# Refining a minibinder against a DksA/TraR zinc finger protein

The target is a DksA/TraR C4-type zinc finger domain-containing protein from Actinomycetes, and the sequence used may be a single domain of it. Its binding site is helical, with nonpolar side chains and threonines flanked by glutamates and arginines. All structures and binding effects here are model predictions, not experimental findings.

Target sequence: MIIAPHHTETAPDQPLELLRTMLEEQFVLQTRRLTELTIYGRLPGHAGYDPNTLDILTTSARQAIADTAQALRRMTEGTYGRCEQCQRPIPLGRLREVPHARYCTRCHRHRGS

Starting minibinder, 89 residues: MAKKKISKKEQDEIIMILHKILKLILKDPPSPEYNEKALKFLKKLKKDYDVSKFMKRLIKSMIQLLELLISVEKKPEKKKKKKKKKKKK

Folding the sequences together gives this model.
């Protein structure tokens, strides 16, 4: 685990480009998922889902889209990769696992994981 | 017809607009009065601008969703019956 703060501006190019690609792919994937879930909700049998399950899945897709959009906006604004609580750089390893992460490992743990 | 390039700032603005459209689509209760305007905007955006591969896929998915929602609002039973009848044959 990296404890020391790191500067995560825009160099090196490859890690940021990979993270942006991951976020873009997630945005498309979750939008397609939301489309499918909307169709399922309009079918007589809901594609075999009960209404509560469909609502949970739809809510999850909406949240993923929102998280991804905000992360992409932060990339354009130049604030991506900075912890929203402590302002220190979010470790690259954490960003590779959770590209939309808003908090460093320490602050994320404090917020209840 | 040459498509217009978009700047990075314009791409960010478009992403935020697309996110707002998705939130309107998901609103409870629904506000369907804006779906046709949103559809026209997305189709014009796709036609007139040289957007990234990501944006093209995203816009295509949102167009499909809006077309579904508009179809259900007008005559959902009639269109569903035509699709099932054609598929059955």
């Amino acid at each position: 685990m990296i404890i020391a703060p790191h500067h995560t501006e825009t160099a090196p190019d490859q890690p940021l480009e990979l993270l942006r690609t991951m976020l873009e792919e997630q945005f498309v994937l979750q939008t397609r998922r939301l489309t499918e879930l909307t169709i399922y909700g309009r079918l007589p049998g809901h594609a075999g889902y009960d209404p509560n399950t469909l609502d949970i899945l739809t809510t999850s897709a909406r949240q993923a889209i929102a998280d991804t959009a905000q992360a992409l906006r932060r990339m354009t604004e130049g604030t991506y990769g900075r912890c929203e609580q402590c302002q220190r750089p979010i470790p690259l390893g954490r960003l590779r696992e959770v590209p939309h992460a808003r908090y460093c490992t320490r602050c994320h743990r404090h917020r209840g994981s | 017809m040459a498509k217009k390039k978009i700047s990075k700032k314009e791409q960010d603005e478009i992403i935020m607009i697309l996110h707002k459209i998705l939130k309107l689509i998901l609103k409870d209760p629904p506000s369907p009065e804006y779906n046709e305007k949103a559809l026209k905007f997305l189709k014009k955006l796709k036609k007139d601008y040289d957007v990234s591969k990501f944006m093209k896929r995203l816009i295509k998915s949102m167009i499909q969703l809006l077309e579904l929602l508009i179809s259900v609002e007008k005559k959902p039973e009639k269109k569903k019956k035509k699709k099932k009848k054609k598929k059955k044959k």

The binder meets the site with its first and third helices. Each variant is built on the best design so far, the current lead, and compared with it. Substituted positions always belong to the binder, and the residues they touch belong to the target.

## 1. F54K

Phe54, in helix 3, rests against the target's Glu24, Phe27 and Val28. With lysine in its place, predicted binding is about the same, and the starting design remains the lead. Lys54 forms a salt bridge with Glu25, while the binder's Arg57 loses its own bridge to that residue. The new charge pair may simply offset what is given up.

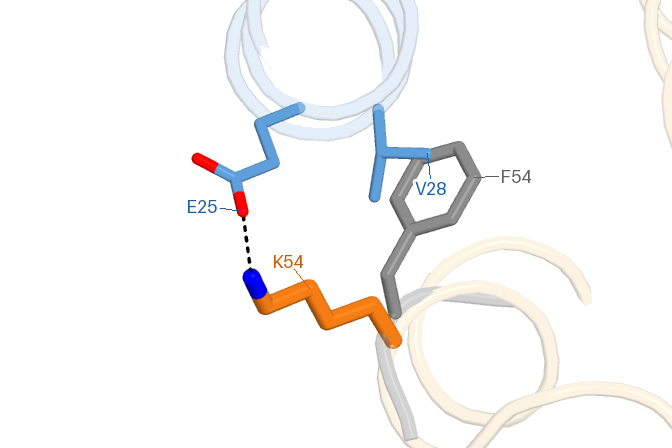
F54K near the target's Glu25 and Val28, with the old binder laid onto the new pose; in close-ups, the old side chain is gray, the new one orange and target residues blue. Throughout, dashed lines are the polar contacts of just the one model drawn; the text counts only contacts that most of the models share.

## 2. L26F/F54Y

Both substitutions add bulk: Leu26 in helix 1 touches the target's Leu34, and Phe54 lies on Glu24, Phe27 and Val28. The pair is expected to hurt binding and is dropped. No reliable pose emerges, so there are no contacts to interpret, and neither change can be singled out.

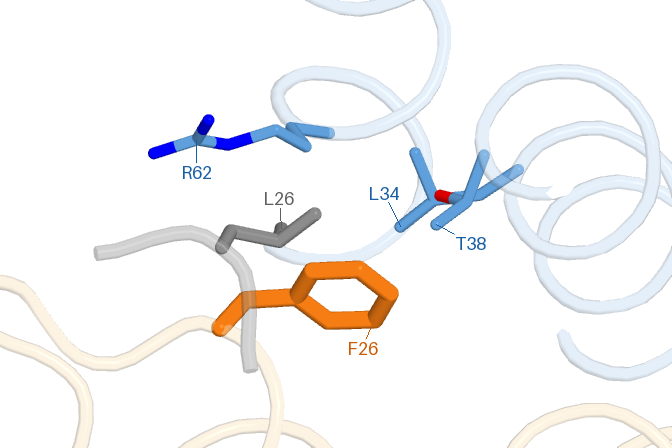
L26F with the target's Leu34, Thr38 and Arg62.

## 3. Q11L/K80Y

Neither Gln11 in helix 1 nor Lys80 in helix 4 has a steady contact with the target. When they become leucine and tyrosine, the modelled interaction gets weaker, so the lead stays. The binder's placement is uncertain, leaving the loss unexplained.

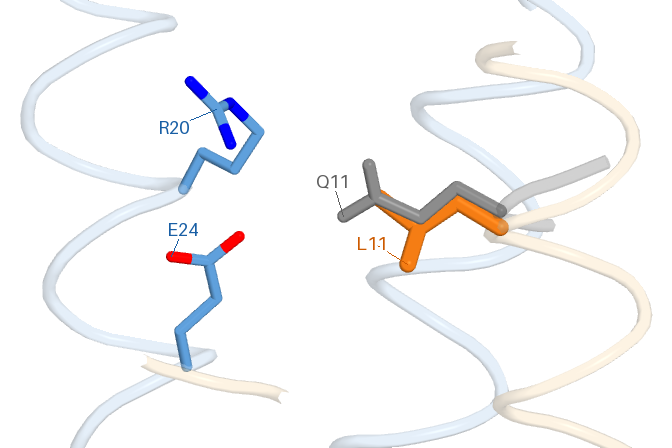
Q11L with the target's Arg20 and Glu24.

## 4. V72I

Val72, in helix 3, makes no consistent target contact. Lengthening it to isoleucine is predicted to boost binding, and this variant becomes the current lead. Ile72 packs against the target's Arg42. Arginine has a hydrocarbon stem beneath its charged tip, and the extra carbon of isoleucine probably brings that residue within reach.

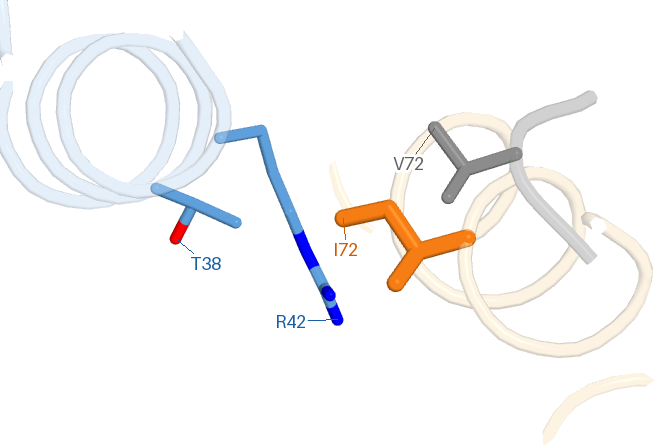
V72I beside the target's Thr38 and Arg42.

## 5. H19L

His19, in helix 1, sits against the target's Ala69. Leucine here gives a predicted loss, and the lead keeps histidine. Leu19 also touches Ala69 and finds no additional partner, so the contacts do not account for the difference.

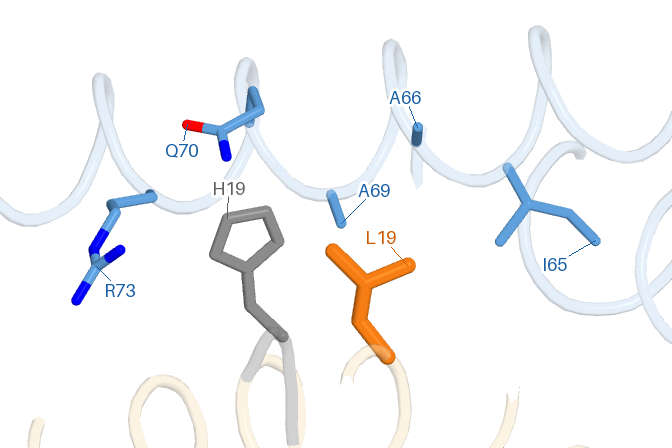
H19L among the target's Ile65, Ala66, Ala69, Gln70 and Arg73.

## 6. F54I

In the current lead, Phe54 contacts the target's Glu24. Replacing the ring with isoleucine is predicted to diminish binding, and the variant is set aside. Ile54 lies against Glu25 and Val28 instead, and the binder's Asp12 ends up close to Glu24. Repulsion between those acids may contribute, although it also appears with F54K, which has no predicted cost.

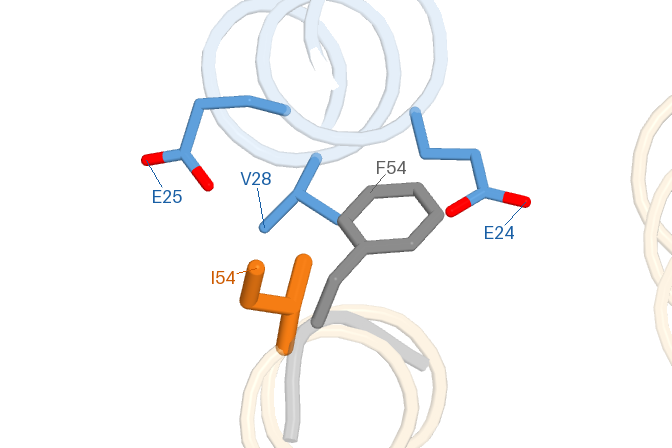
F54I near the target's Glu24, Glu25 and Val28, with the old binder superposed on the new pose.

## 7. H19L/K75E

His19 touches the target's Ala69, while Lys75, in a loop after helix 3, has no steady partner. Changing them to leucine and glutamate is expected to help, and both pass into the new lead. Glu75 forms a salt bridge with Arg42, and Leu19 now nestles among Phe27, Ala69, Leu72 and Arg73 of the target.

This variant differs from variant 5 only by K75E, so the charge reversal turns a predicted loss into a gain when Leu19 is present. The bridge may steady a pose in which leucine fits better. K75E is not tested with His19.

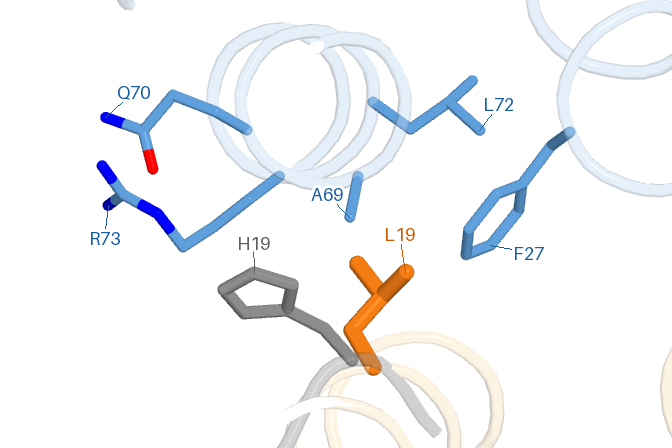
H19L among the target's Phe27, Ala69, Gln70, Leu72 and Arg73.

## 8. L26N/R57M

Leu26 now packs against the target's Arg62 and Ile65, with a backbone hydrogen bond to Arg62. Arg57 in helix 3 pairs with Glu25 and touches Val28, but lies near the like-charged Arg32. Substituting asparagine and methionine brings a large predicted loss, and neither is kept.

Asn26 retains only packing on Arg62. Met57 still touches Val28 and removes the repulsion, but cannot form the salt bridge. Either set of lost contacts could be responsible, or both.

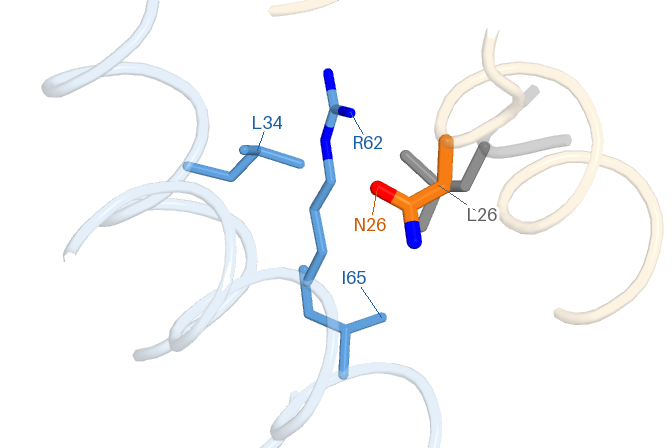
L26N with the target's Leu34, Arg62 and Ile65.

## 9. L58M

Leu58, in helix 3, leans on the target's Phe27. With methionine there, the modelled interaction gets stronger, and L58M joins the lead. Met58 touches the same ring, which gains a contact with the binder's Met62 and loses one with its Leu19. A flexible, unbranched side chain may let the helix settle more comfortably around Phe27.

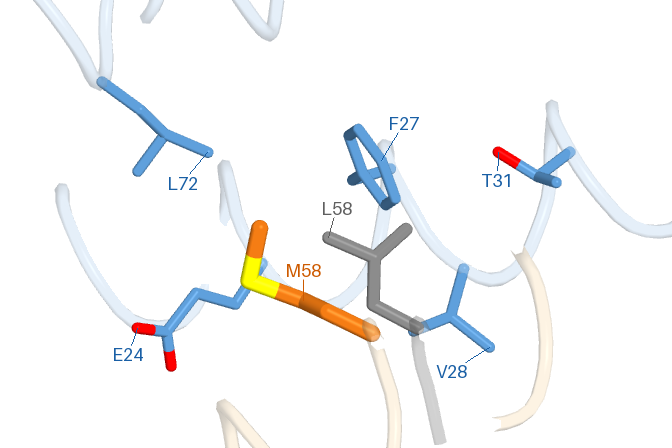
L58M with the target's Glu24, Phe27, Val28, Thr31 and Leu72.

## 10. I72D

Ile72 packs against the target's Arg42, and this substitution puts a negative charge there. Aspartate is expected to hurt binding, so isoleucine stays. Asp72 does form a salt bridge with Arg42, and the binder's Ser71 adds a hydrogen bond to it. These bonds perhaps fail to repay the cost of stripping water from a carboxylate, especially with the binder's Glu75 already there to pair with the arginine.

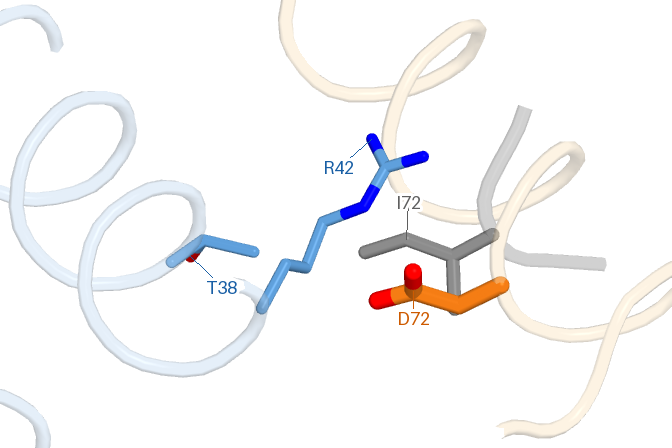
I72D beside the target's Thr38 and Arg42.

## 11. M58K

Met58 rests on the target's Phe27. Lysine, similarly long but charged, is predicted to diminish binding sharply and is not adopted. Lys58 keeps the Phe27 contact and forms a salt bridge with Glu24, while the binder's Met16 loses touch with the target's Glu77. The likely problem is a charge placed in a largely nonpolar part of the interface.

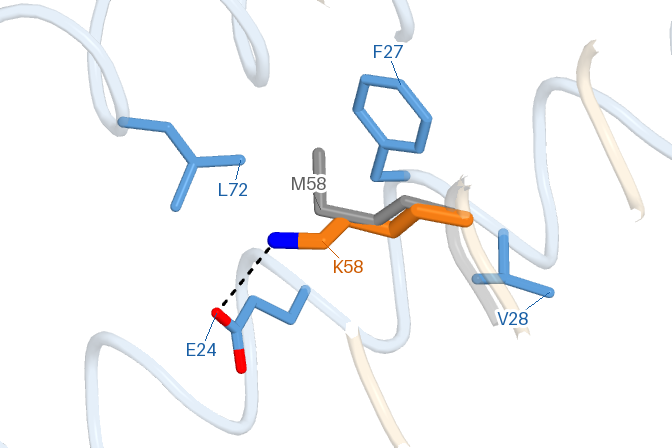
M58K with the target's Glu24, Phe27, Val28 and Leu72.

## 12. M58E/L65Y

Both positions lie in helix 3, with Met58 on the target's Phe27 and Leu65 on Thr31 and Leu34. The modelled interaction gets much weaker with glutamate and tyrosine, and the lead is unchanged.

Glu58 touches Phe27 and hydrogen-bonds to Thr31, while Tyr65 lies on Thr35 and Ile39. The pose shifts, separating the binder's Met16 from Thr76 and Glu77, and its Leu19 from Arg73. A buried charge, an oversized ring or both could be the cause.

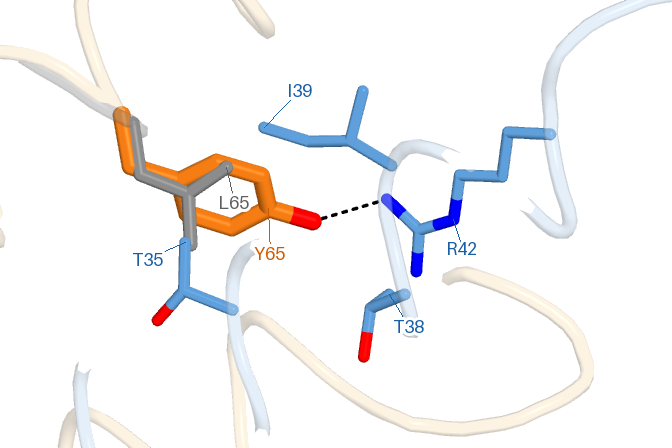
L65Y near the target's Thr35, Thr38, Ile39 and Arg42, with the old binder overlaid on the new pose.

## 13. L26R

Leu26 packs on the target's Arg62 and Ile65, and its backbone hydrogen-bonds to Arg62. Arginine at this position produces a predicted loss and is discarded. Arg26 only grazes Arg62, and both the hydrogen bond and the Ile65 contact disappear. A positive side chain is probably a poor match for a spot that combines nonpolar surface with another arginine.

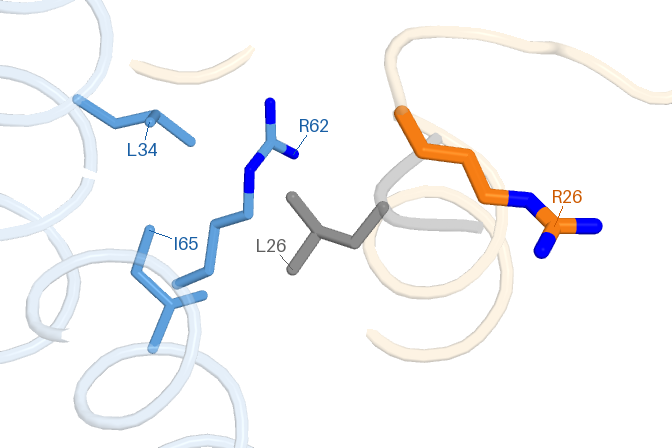
L26R with the target's Leu34, Arg62 and Ile65.

## 14. L26F

The same leucine, with its contacts to the target's Arg62 and Ile65, now becomes phenylalanine. Predicted binding is essentially unchanged, and the lead retains Leu26. Phe26 packs on both residues and reaches Leu34, but lacks the backbone hydrogen bond. Set beside L26R, this suggests that nonpolar character matters more here than exact shape. It does not settle variant 2, which was built on a different lead.

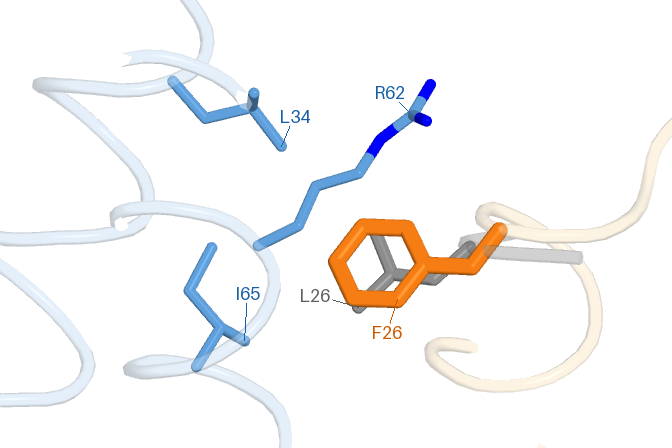
L26F with the target's Leu34, Arg62 and Ile65.

## 15. D12K/L65D

Asp12 in helix 1 touches the target's Thr76, and Leu65 covers Thr31 and Leu34. Lysine and aspartate in their places are expected to hurt binding badly, so both are left behind.

Lys12 touches Arg73 and forms a salt bridge with Glu77, while Asp65 hydrogen-bonds to Thr35. Against that, the original packing of position 65 is gone, as are the binder's Ser61 contact with Thr31 and its Leu26 hydrogen bond to Arg62. Losing nonpolar cover is a plausible cause, but the two substitutions cannot be separated.

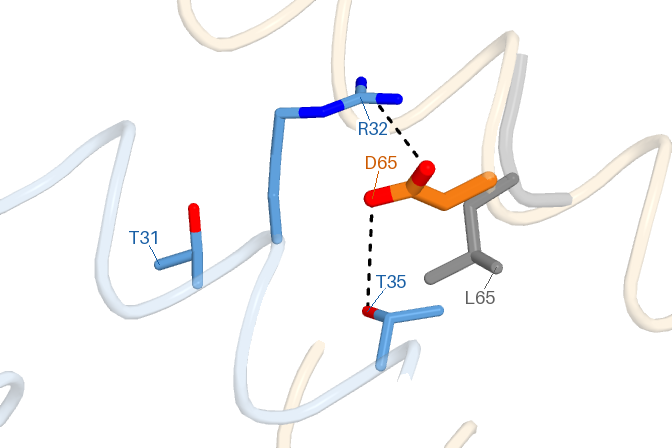
L65D near the target's Thr31, Arg32 and Thr35, with the old binder laid onto the new pose.

## 16. I72E

Ile72, which lies against the target's Arg42, is exchanged for glutamate. The modelled interaction gets weaker, and the lead stands. Glu72 merely brushes Thr38 and Arg42 and forms no salt bridge. Together with I72D, this suggests that the position is better used for nonpolar packing than for an acid.

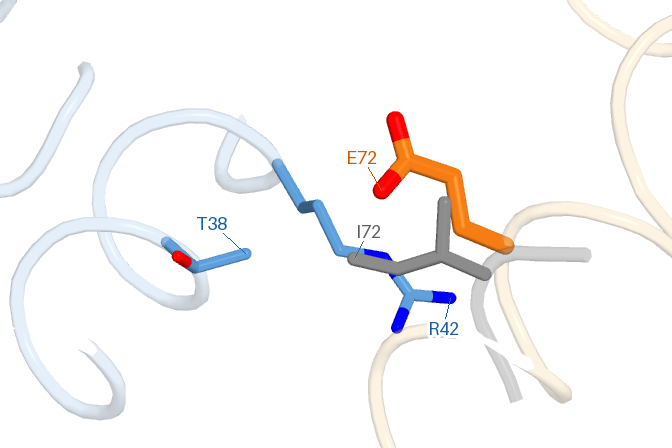
I72E beside the target's Thr38 and Arg42.

## 17. M58V

Met58, on the target's Phe27, is shortened to valine. A large predicted loss follows, so methionine is retained. Val58 still touches Phe27, but the pose moves: the binder's Met16 leaves Thr76 and Glu77, and its Leu19 leaves Arg73. Being nonpolar seems insufficient here, and a short, branched side chain may only reach the ring at the expense of helix 1 contacts.

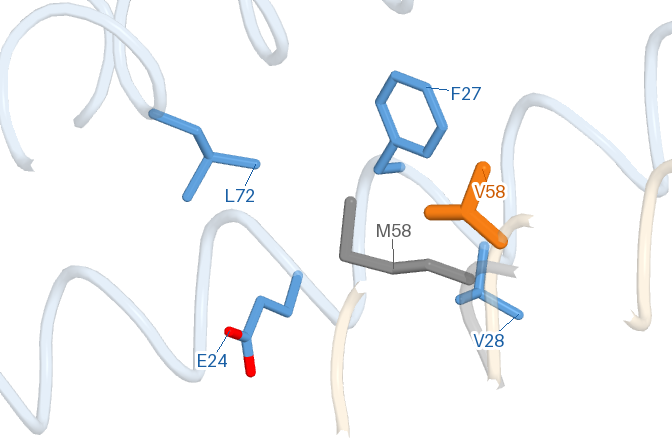
M58V with the target's Glu24, Phe27, Val28 and Leu72.

## 18. F54I

Phe54 still contacts the target's Glu24, and isoleucine is tried on a lead that has acquired H19L, K75E and L58M since variant 6. This time it is predicted to boost binding, and it is kept.

Ile54 packs against Glu24 and Glu25. The binder's Met58 adds contacts with Glu24 and Val28, and its Asp12 forms a salt bridge with Arg20, though Met16 loses Glu77. Removing the ring may give methionine room that leucine could not use as well. The opposite outcomes of F54I show how much a substitution can depend on the rest of the design.

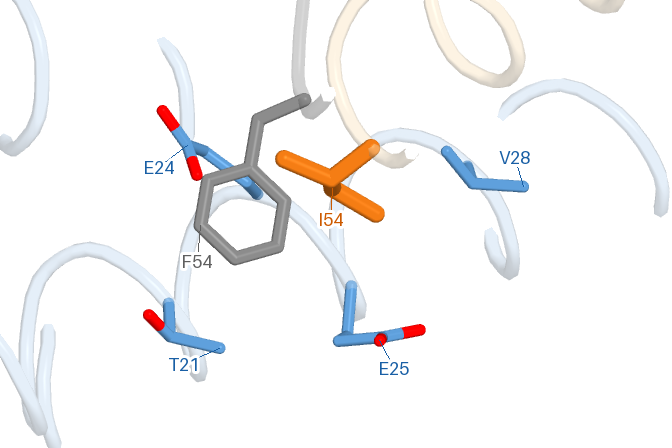
F54I with the target's Thr21, Glu24, Glu25 and Val28.

## The resulting design

The best design overall is variant 18, which carries H19L/F54I/L58M/V72I/K75E. It is predicted to bind far better than the start, and its interface is modelled with confidence.

Final sequence: MAKKKISKKEQDEIIMILLKILKLILKDPPSPEYNEKALKFLKKLKKDYDVSKIMKRMIKSMIQLLELLISIEKEPEKKKKKKKKKKKK

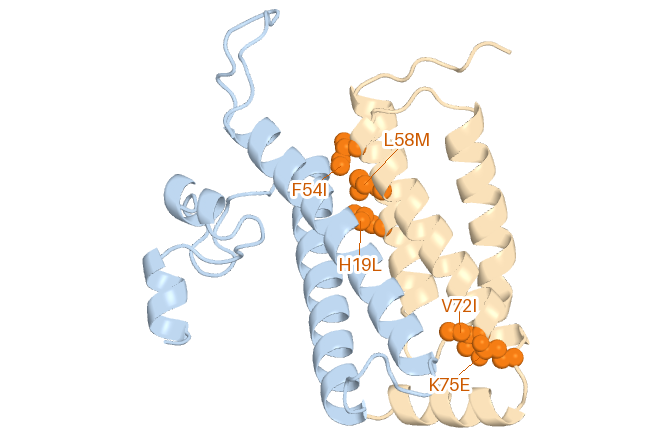
The whole final complex, with the target pale blue, the binder pale orange and side chains that differ from the start as orange spheres.

## What this target wants from a binder

The predictions favor a nonpolar core around the target's Phe27, supplied by the binder's Leu19, Leu22, Met58 and Met62. Position 58 does best with long, flexible, uncharged methionine. Leu19 belongs to a predicted gain only alongside Glu75, and Ile54 is favored only once Leu19, Met58 and Glu75 are present.

Nonpolar packing continues outward. The binder's Leu65 and Leu68 cover the target's surface from Thr31 to Ile39, Ile72 lies against Arg42, and Met16 touches Arg73 and Thr76. Position 26 suits leucine or phenylalanine against the target's Arg62 and Ile65.

Charge pairs sit around this core: the binder's Glu75 with Arg42, Arg57 with Glu25, Asp12 with Arg20 and Lys8 with Glu17. Of these, Glu75 has the most direct support from the variants.

The predictions argue against lysine or valine at binder position 58, acids at 72 and arginine at 26. Replacing Leu65 or Arg57 also calls for caution, though each was changed only alongside another substitution. Above all, they favor adding a salt bridge from a free position at the edge over trading away nonpolar packing to make one.